Biochemist: The target is an acyl dehydratase from a Chloroflexota bacterium: MNIDINNIQIGQSFSQVVVENLSRTQIVQYAGVSGDFNPLHTDELFATEIAGYPSTFAHGMLGMALTGKAISSLFGSVNIKKYGVRFQNIIFPGDTLTTTLVIDSVETIENKKFVKINIHTLNQNEKIVIKGNAIIVNF

The starting design is an 81-residue minibinder: NLSSFELMIIFLANIVDEIMSISKKQSEEEIRERVEKYVEELQKKFPDIKLVKLKPEKKDGHKTVKFTFKYGDNEIEISVS

The predicted pose of the binder on its target:
């Protein structure tokens, strides 16, 4: 669903569930597509018995891609000029992630509208897994 | 369904992992060569994408990597930390 660029206001926020009950199968599918087969993501015994984590967990970049889905679904992928994230907490199987986008600034320069957004993705316990920012250009 | 943008982020995963792990023990030249190899694989799936700039940074104990890509007539900066 695209938003109406003419009705955007600073401080306005938009939230979207980007994944529900993230499965181990989804993580393995991502490993296959990305080529990142680190056993922390794919081998339960390695993740728990060797590395000491509660379970395997998602790649940070899977979280970045899921967070990016909220941006592209709202603004259109071709309009994204900058996209940056910082990984805050591990994403585990079973997590439901919700991404919130907040309008930070809107500027019009030479008939182009530059929209800066702040982003955060929370798990079901309201813990931040990803913080981010983006610049969207609507022409 | 995943857009070209989301797929690009997914295919950057190996590059990001390499940079975040390699900068401990390898020269900048070795990192650049390995990144160029992965960019070639990315370009097979996105033939009009081109890596323009790669900037690994370390500030306050945090590693950040910034990529600048040309994507058709557009330029996009991706950053991860």

Where does it sit?

Structural biologist: Its first helix lies across the target's Tyr30, Val33, Met61, Met64 and Ala65, near Asp36. Its third strand pairs with the target strand running from Lys81 to Phe87. All structures and binding changes here are computed, and none is confirmed by measurement.

Biochemist: Take proline in place of the binder's Val80, in that strand. Claim: this variant and the starting baseline are predicted to bind about equally. True or false?

Structural biologist: False; predicted binding is far worse. Val80 rests against the target's Met61, Met64 and Phe87, whereas the variant finds no reliable placement. Proline lacks an amide hydrogen and probably distorts the pairing strand.

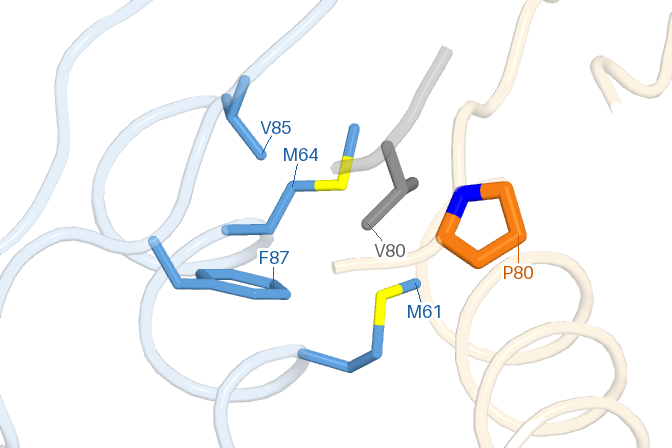
Proline in place of Val80, overlaid on the earlier pose near Met61, Met64 and Phe87, with the old side chain gray, the new orange and target residues blue. Here and below, any dashes link polar atoms that lie close in one sampled model; the text goes by what most predictions agree on, which may be fewer bonds.

Biochemist: Is the target predicted to be bound less tightly with tyrosine in place of Phe5, tryptophan in place of Phe11 and tyrosine in place of Asn14, all in the first helix?

Structural biologist: Yes, less tightly in the prediction, and the docking becomes uncertain. In the baseline, Phe5 meets the target's Ile80 and Tyr83, Phe11 meets Val33, and Asn14 hydrogen-bonds to the backbone of Ser34 and Gly35. Larger side chains may crowd these spots, but none can be singled out.

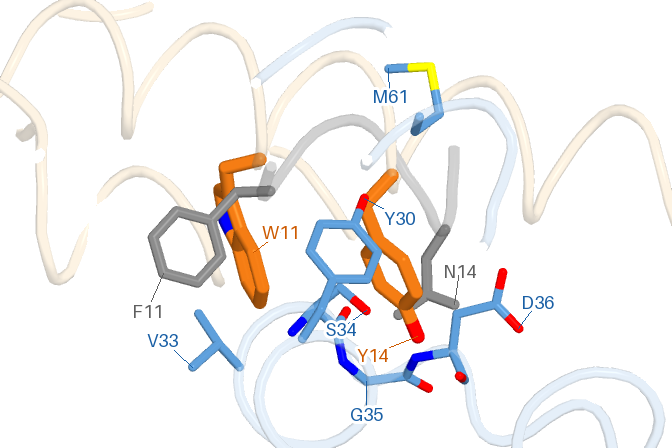
Tyrosine in place of Asn14 and tryptophan in place of Phe11, overlaid on the earlier pose near Val33, Ser34 and Gly35.

Biochemist: Is modelled binding enhanced by leucine in place of Val16, further along that helix?

Structural biologist: No, predicted binding is greatly diminished. Val16 touches the target's Met61, and with leucine no dependable pose emerges. The contacts don't explain so large an effect.

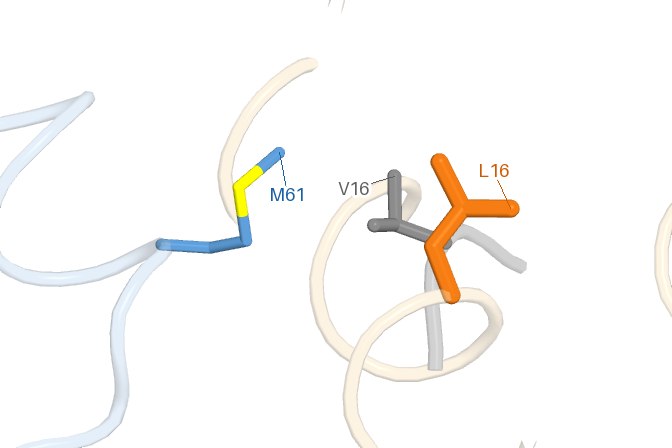
Leucine in place of Val16, beside Met61.

Biochemist: Do histidine in place of Ile10, serine in place of Ala13 and lysine in place of Val16 compromise recognition?

Structural biologist: No, predicted recognition improves, making this the baseline. His10 gives up the target's Ala65 but keeps Tyr30 and Val33, adding a hydrogen bond to Tyr30. Ser13 adds one to Asp36. Lys16 reaches Phe87 as well as Met61, so length alone is unlikely to be leucine's problem. Satisfying polar groups beside the hydrophobic patch plausibly helps, though the credit is shared.

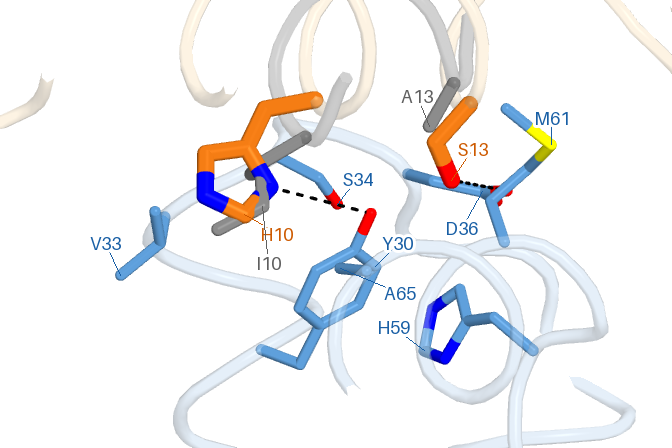
Histidine in place of Ile10 and serine in place of Ala13, near Tyr30, Val33, Asp36 and Met61.

Biochemist: Next come proline in place of Asn14 and, in the second strand, tryptophan in place of Tyr71. Are variant and baseline about equal?

Structural biologist: No, the variant is predicted to bind better, and both substitutions stay. Pro14 trades a hydrogen bond to the target's Ser34 backbone for contact with Asp36. Tyr71 only grazes the target, and Trp71 makes no lasting contact. The binder also shifts: Phe5 leaves Gly68 and Ser77 for Lys81 and Lys82, and Ile9 gains Met61. That reseating may matter more than either side chain.

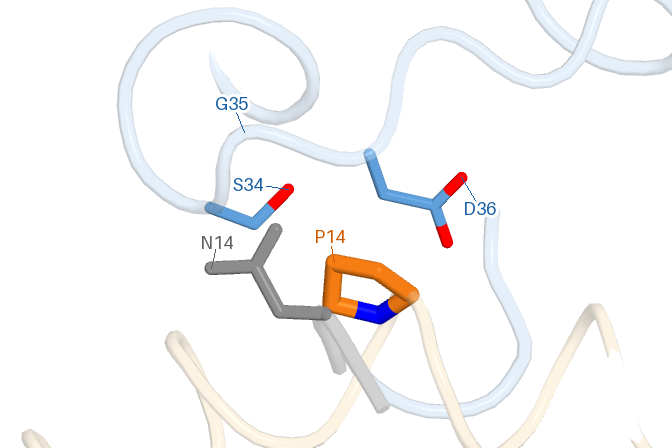
Proline in place of Asn14, near Ser34, Gly35 and Asp36.

Biochemist: Will computed binding be looser with leucine in place of Ile9 in the helix, leucine in place of Ile78 in the third strand, and glutamine in place of the terminal Ser81?

Structural biologist: Yes, much looser, by prediction. Leu9 keeps the target's Met61, Met64 and Tyr83 but loses Ala65, and Phe5 slips off Lys81 and Lys82. Ile78 by now occupies the Met61, Met64 and Phe87 patch, and leucine preserves those contacts. Position 81 stays unengaged. The helix losses look suspect, but this variant can't isolate them.

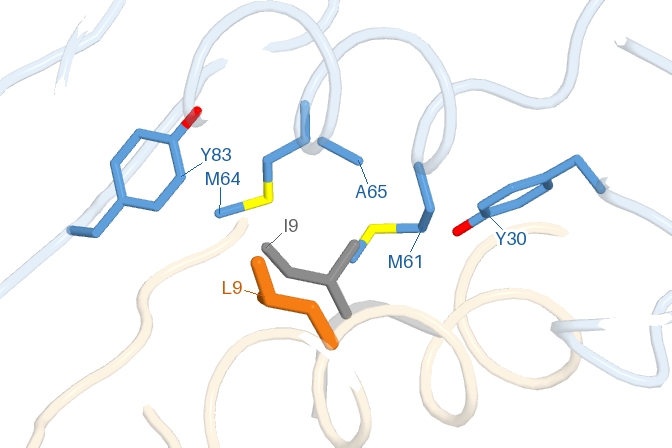
Leucine in place of Ile9, among Met61, Met64, Ala65 and Tyr83.

Biochemist: Does isoleucine in place of Ser79, in the pairing strand, enhance predicted binding?

Structural biologist: No, computed binding is diminished. Both residues bond to the target's Val85 backbone and lie against Arg86. Elsewhere, the binder's Phe5 loses Lys81 and Lys82, and its Lys59 loses Arg86, suggesting an indirect cost.

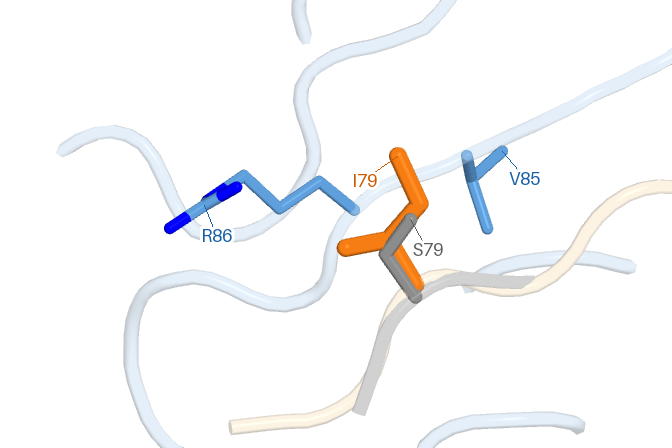
Isoleucine in place of Ser79, beside Val85 and Arg86.

Biochemist: Does methionine in place of Phe67, in the second strand, compromise recognition?

Structural biologist: No, modelled recognition improves, and Met67 joins the baseline. Neither side chain holds a contact with the target, so the interface offers no explanation. A change in the binder's own packing is possible.

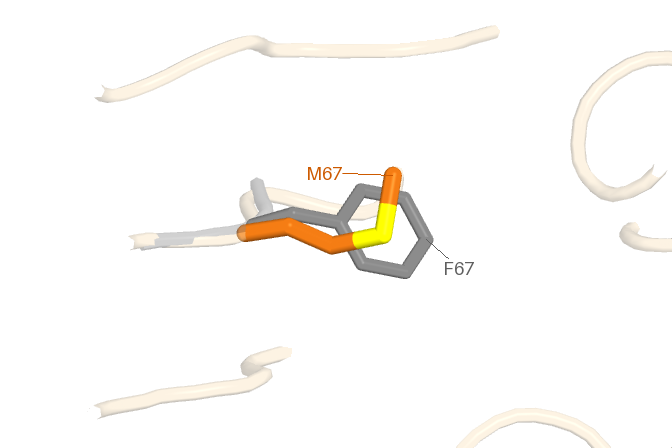
Methionine in place of Phe67, with no target residue close enough to draw.

Biochemist: Now glutamine in place of the helix's Leu12, with asparagine in place of Glu75 and arginine in place of Ile78 in the strand. Claim: modelled binding stays about equal.

Structural biologist: False; it is predicted to be far worse, with no trustworthy pose. Leu12 only brushes the target's Met61, but Glu75 pairs with the backbone of Lys81 and Tyr83 and forms a salt bridge with Lys82. Asparagine removes that charge, while arginine puts one into Ile78's hydrophobic patch. Either could be costly.

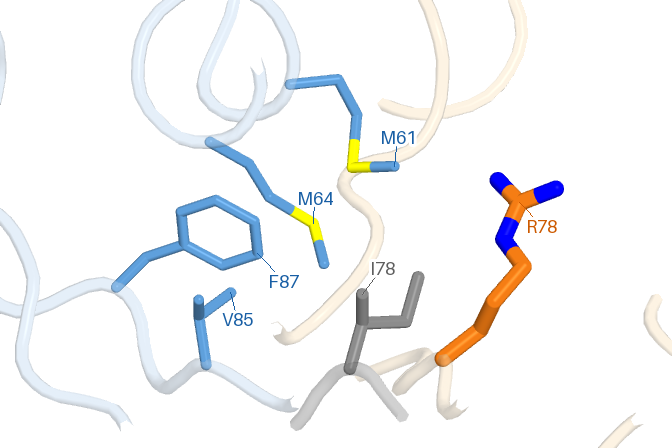
Arginine in place of Ile78, overlaid on the earlier pose near Met61, Met64 and Phe87.

Biochemist: Is the target expected to be held less tightly with arginine in place of Phe11, isoleucine in place of Ser79 and glutamine in place of Ser81?

Structural biologist: No, more tightly in the model, and all three carry forward. Phe11 hardly meets the target, so a water-friendly arginine, which makes no stable contact, may suit that spot. Ile79 retains Val85 and Arg86, and Gln81 skims Arg86, Phe87 and Gln88. The binder's Asn1 now touches Asn79 and bonds to the Ile80 backbone, a bond its Asn74 gives up. Ile79 alone is unfavorable in the earlier baseline, so context seems to matter.

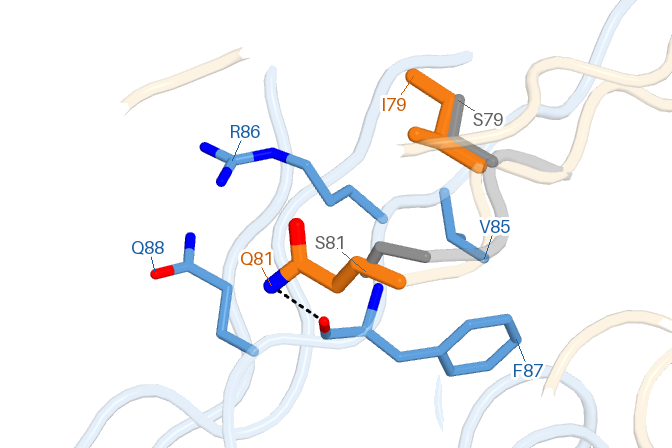
Isoleucine in place of Ser79 and glutamine in place of Ser81, along Val85, Arg86, Phe87 and Gln88.

Biochemist: Is computed binding enhanced by leucine in place of Ile9, methionine in place of Leu12 and leucine in place of Ile78?

Structural biologist: No, the prediction has it diminished. Leu9 again loses the target's Ala65, while Met12 and Leu78 reproduce the old contacts. Asn1 lets go of the target, and Arg11's new contacts with Val33 and Ser34 apparently don't compensate.

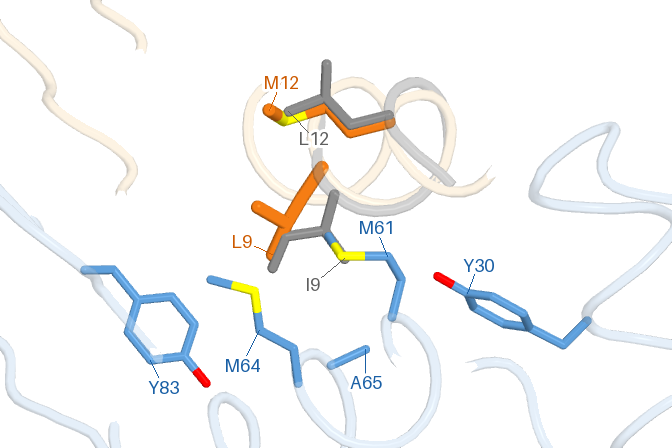
Leucine in place of Ile9 and methionine in place of Leu12, near Met61, Met64, Ala65 and Tyr83.

Biochemist: Do tyrosine in place of Asn1, methionine in place of Phe5 and methionine in place of His10 compromise recognition?

Structural biologist: No, predicted recognition is essentially unaffected, and the baseline stands. Tyr1 drops Asn1's contacts. Met5 still covers the target's Ile80 and Tyr83, and Met10 covers Tyr30, Val33 and Ser34 without the hydrogen bond. Those two lost hydrogen bonds seem dispensable, unless gains and losses cancel.

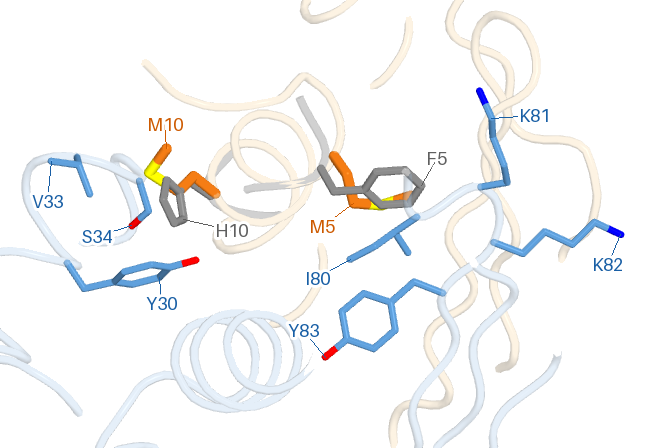
Methionine in place of His10 and of Phe5, near Tyr30, Val33, Ile80 and Tyr83.

Biochemist: With tryptophan in place of Leu12, arginine in place of Ser13 and aspartate in place of Glu75, predicted binding is about equal. True or false?

Structural biologist: False; computed binding is far worse, and the binder has no clear placement. Ser13 fits against the target's Asp36 and Met61, where arginine may be too large despite its complementary charge. Tryptophan adds bulk next door, and the shorter aspartate may not reach Lys82. Their effects can't be separated.

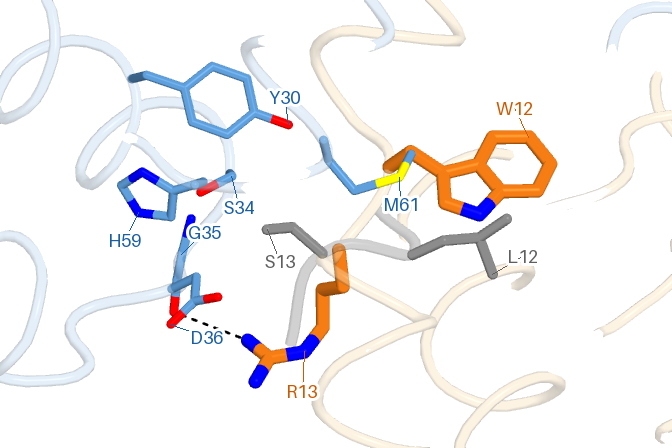
Arginine in place of Ser13 and tryptophan in place of Leu12, near Tyr30, Asp36 and Met61.

Biochemist: Will leucine in place of Ile9, by itself, loosen modelled binding?

Structural biologist: Yes, it is expected to. Leu9 keeps the target's Met61 and Met64 but loses Ala65 and Tyr83, and Asn1 detaches. Every Leu9 variant loses Ala65, suggesting that isoleucine's branch near the backbone fills this space better.

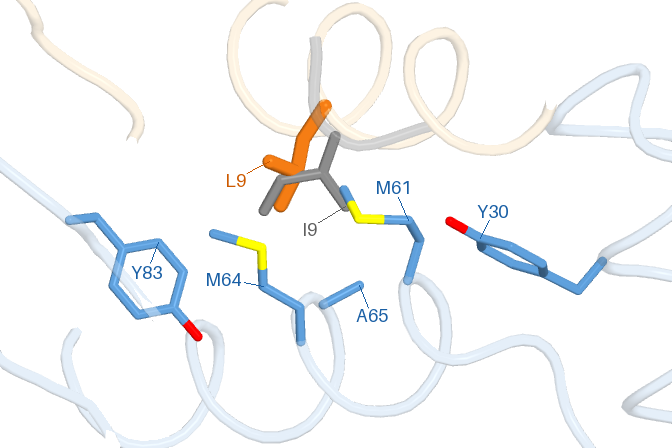
Leucine in place of Ile9, near Met61, Met64, Ala65 and Tyr83.

Biochemist: Is computed binding enhanced by lysine in place of Arg32 in the second helix, serine in place of Thr64 in the second strand, and leucine in place of Ile78?

Structural biologist: No, it is predicted to be essentially unaltered. Position 32 stays off the target, Ser64 just grazes Arg86, and Leu78 keeps Met61, Met64 and Phe87. A new salt bridge from the binder's Glu57 to Arg86 brings no clear benefit. Leucine thus seems tolerated at 78, and the baseline is unchanged.

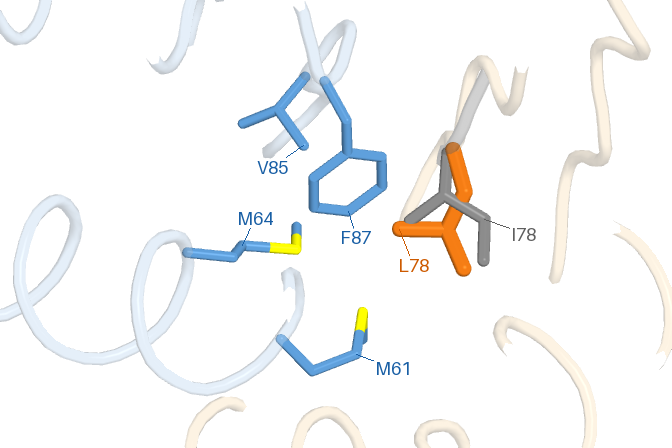
Leucine in place of Ile78, against Met61, Met64 and Phe87.

Biochemist: Do glycine in place of Met20, in the first helix, and valine in place of Asn74, in the third strand, compromise recognition?

Structural biologist: Yes, in the prediction they do. Position 20 is off the interface, and either residue at 74 only brushes the target's Ile80 and Lys81. Asn1 detaches, but local contacts explain little. Glycine may destabilize the helix.

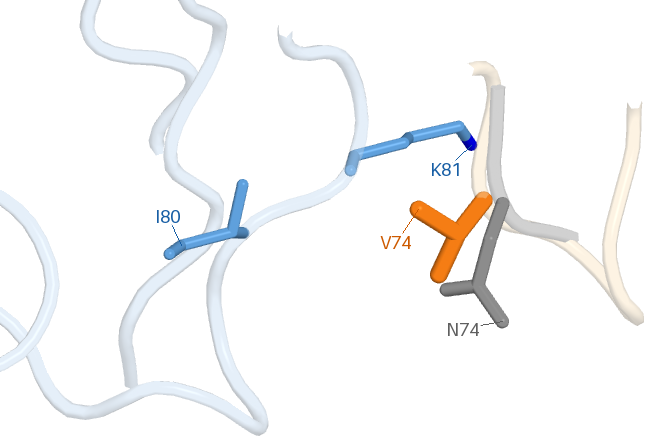
Valine in place of Asn74, beside Ile80 and Lys81.

Biochemist: Consider phenylalanine in place of His10, leucine in place of Lys16 and lysine in place of Asp17, all in the first helix. Claim: variant and baseline are expected to bind about equally.

Structural biologist: False; the variant is predicted to bind far worse. Phe10 adds the target's Leu62 and Ala65, and Lys17 turns a like-charge encounter with Asp36 into a salt bridge. But Leu16 loses Phe87, the pose shifts and Asn1 comes away. Attractive local contacts may not offset a displaced helix, and both Leu16 variants fare badly.

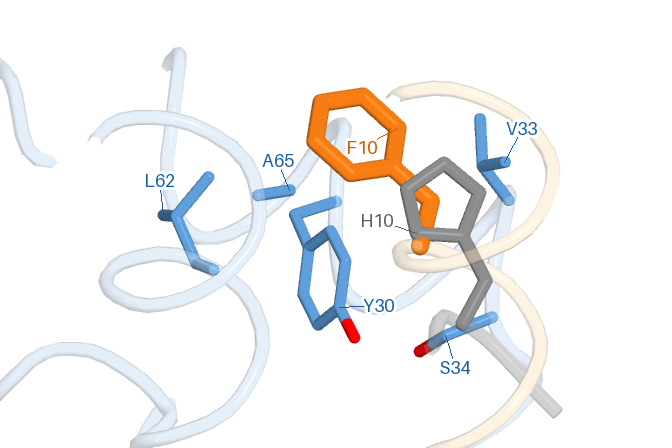
Phenylalanine in place of His10, among Tyr30, Val33, Leu62 and Ala65.

Biochemist: Which design is best overall?

Structural biologist: The one carrying His10, Arg11, Ser13, Pro14, Lys16, Met67, Trp71, Ile79 and Gln81. It is predicted to bind far better than the start, with a confidently modelled interface: NLSSFELMIHRLSPIKDEIMSISKKQSEEEIRERVEKYVEELQKKFPDIKLVKLKPEKKDGHKTVKMTFKWGDNEIEIIVQ

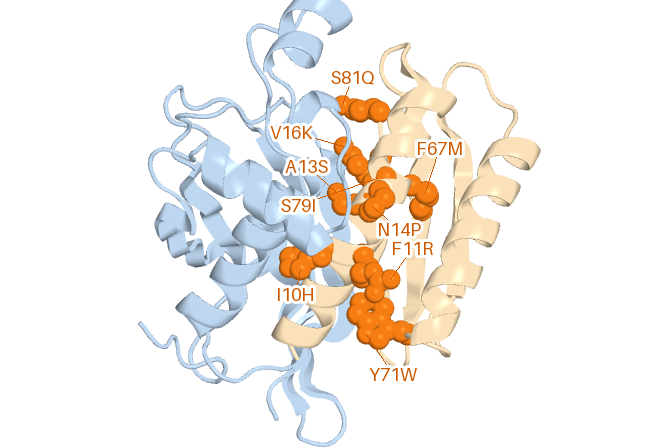
The final complex, with the target pale blue, the binder pale orange and side chains that differ from the start as orange spheres.

Biochemist: So what does this target want from a binder?

Structural biologist: The predictions favor a hydrophobic center on the target's Met61 and Met64: isoleucine at binder position 9, also reaching Ala65 and Tyr83, and isoleucine or leucine at 78, reaching Phe87. Phenylalanine or methionine at 5 covers Ile80 and Tyr83. Alongside, they favor a regular strand whose positions 75, 77 and 79 pair with the target's backbone, with Glu75 facing Lys82.

Around that center, they favor histidine or methionine at 10 against Tyr30, a small hydrogen-bonding serine at 13 and proline at 14 by Asp36, and lysine at 16 spanning Met61 and Phe87, though these are tested only in groups. They disfavor leucine at 9 or 16 and proline in the pairing strand. Less certainly, they disfavor charge at 78, bulk at 12 and 13, and glycine in the first helix.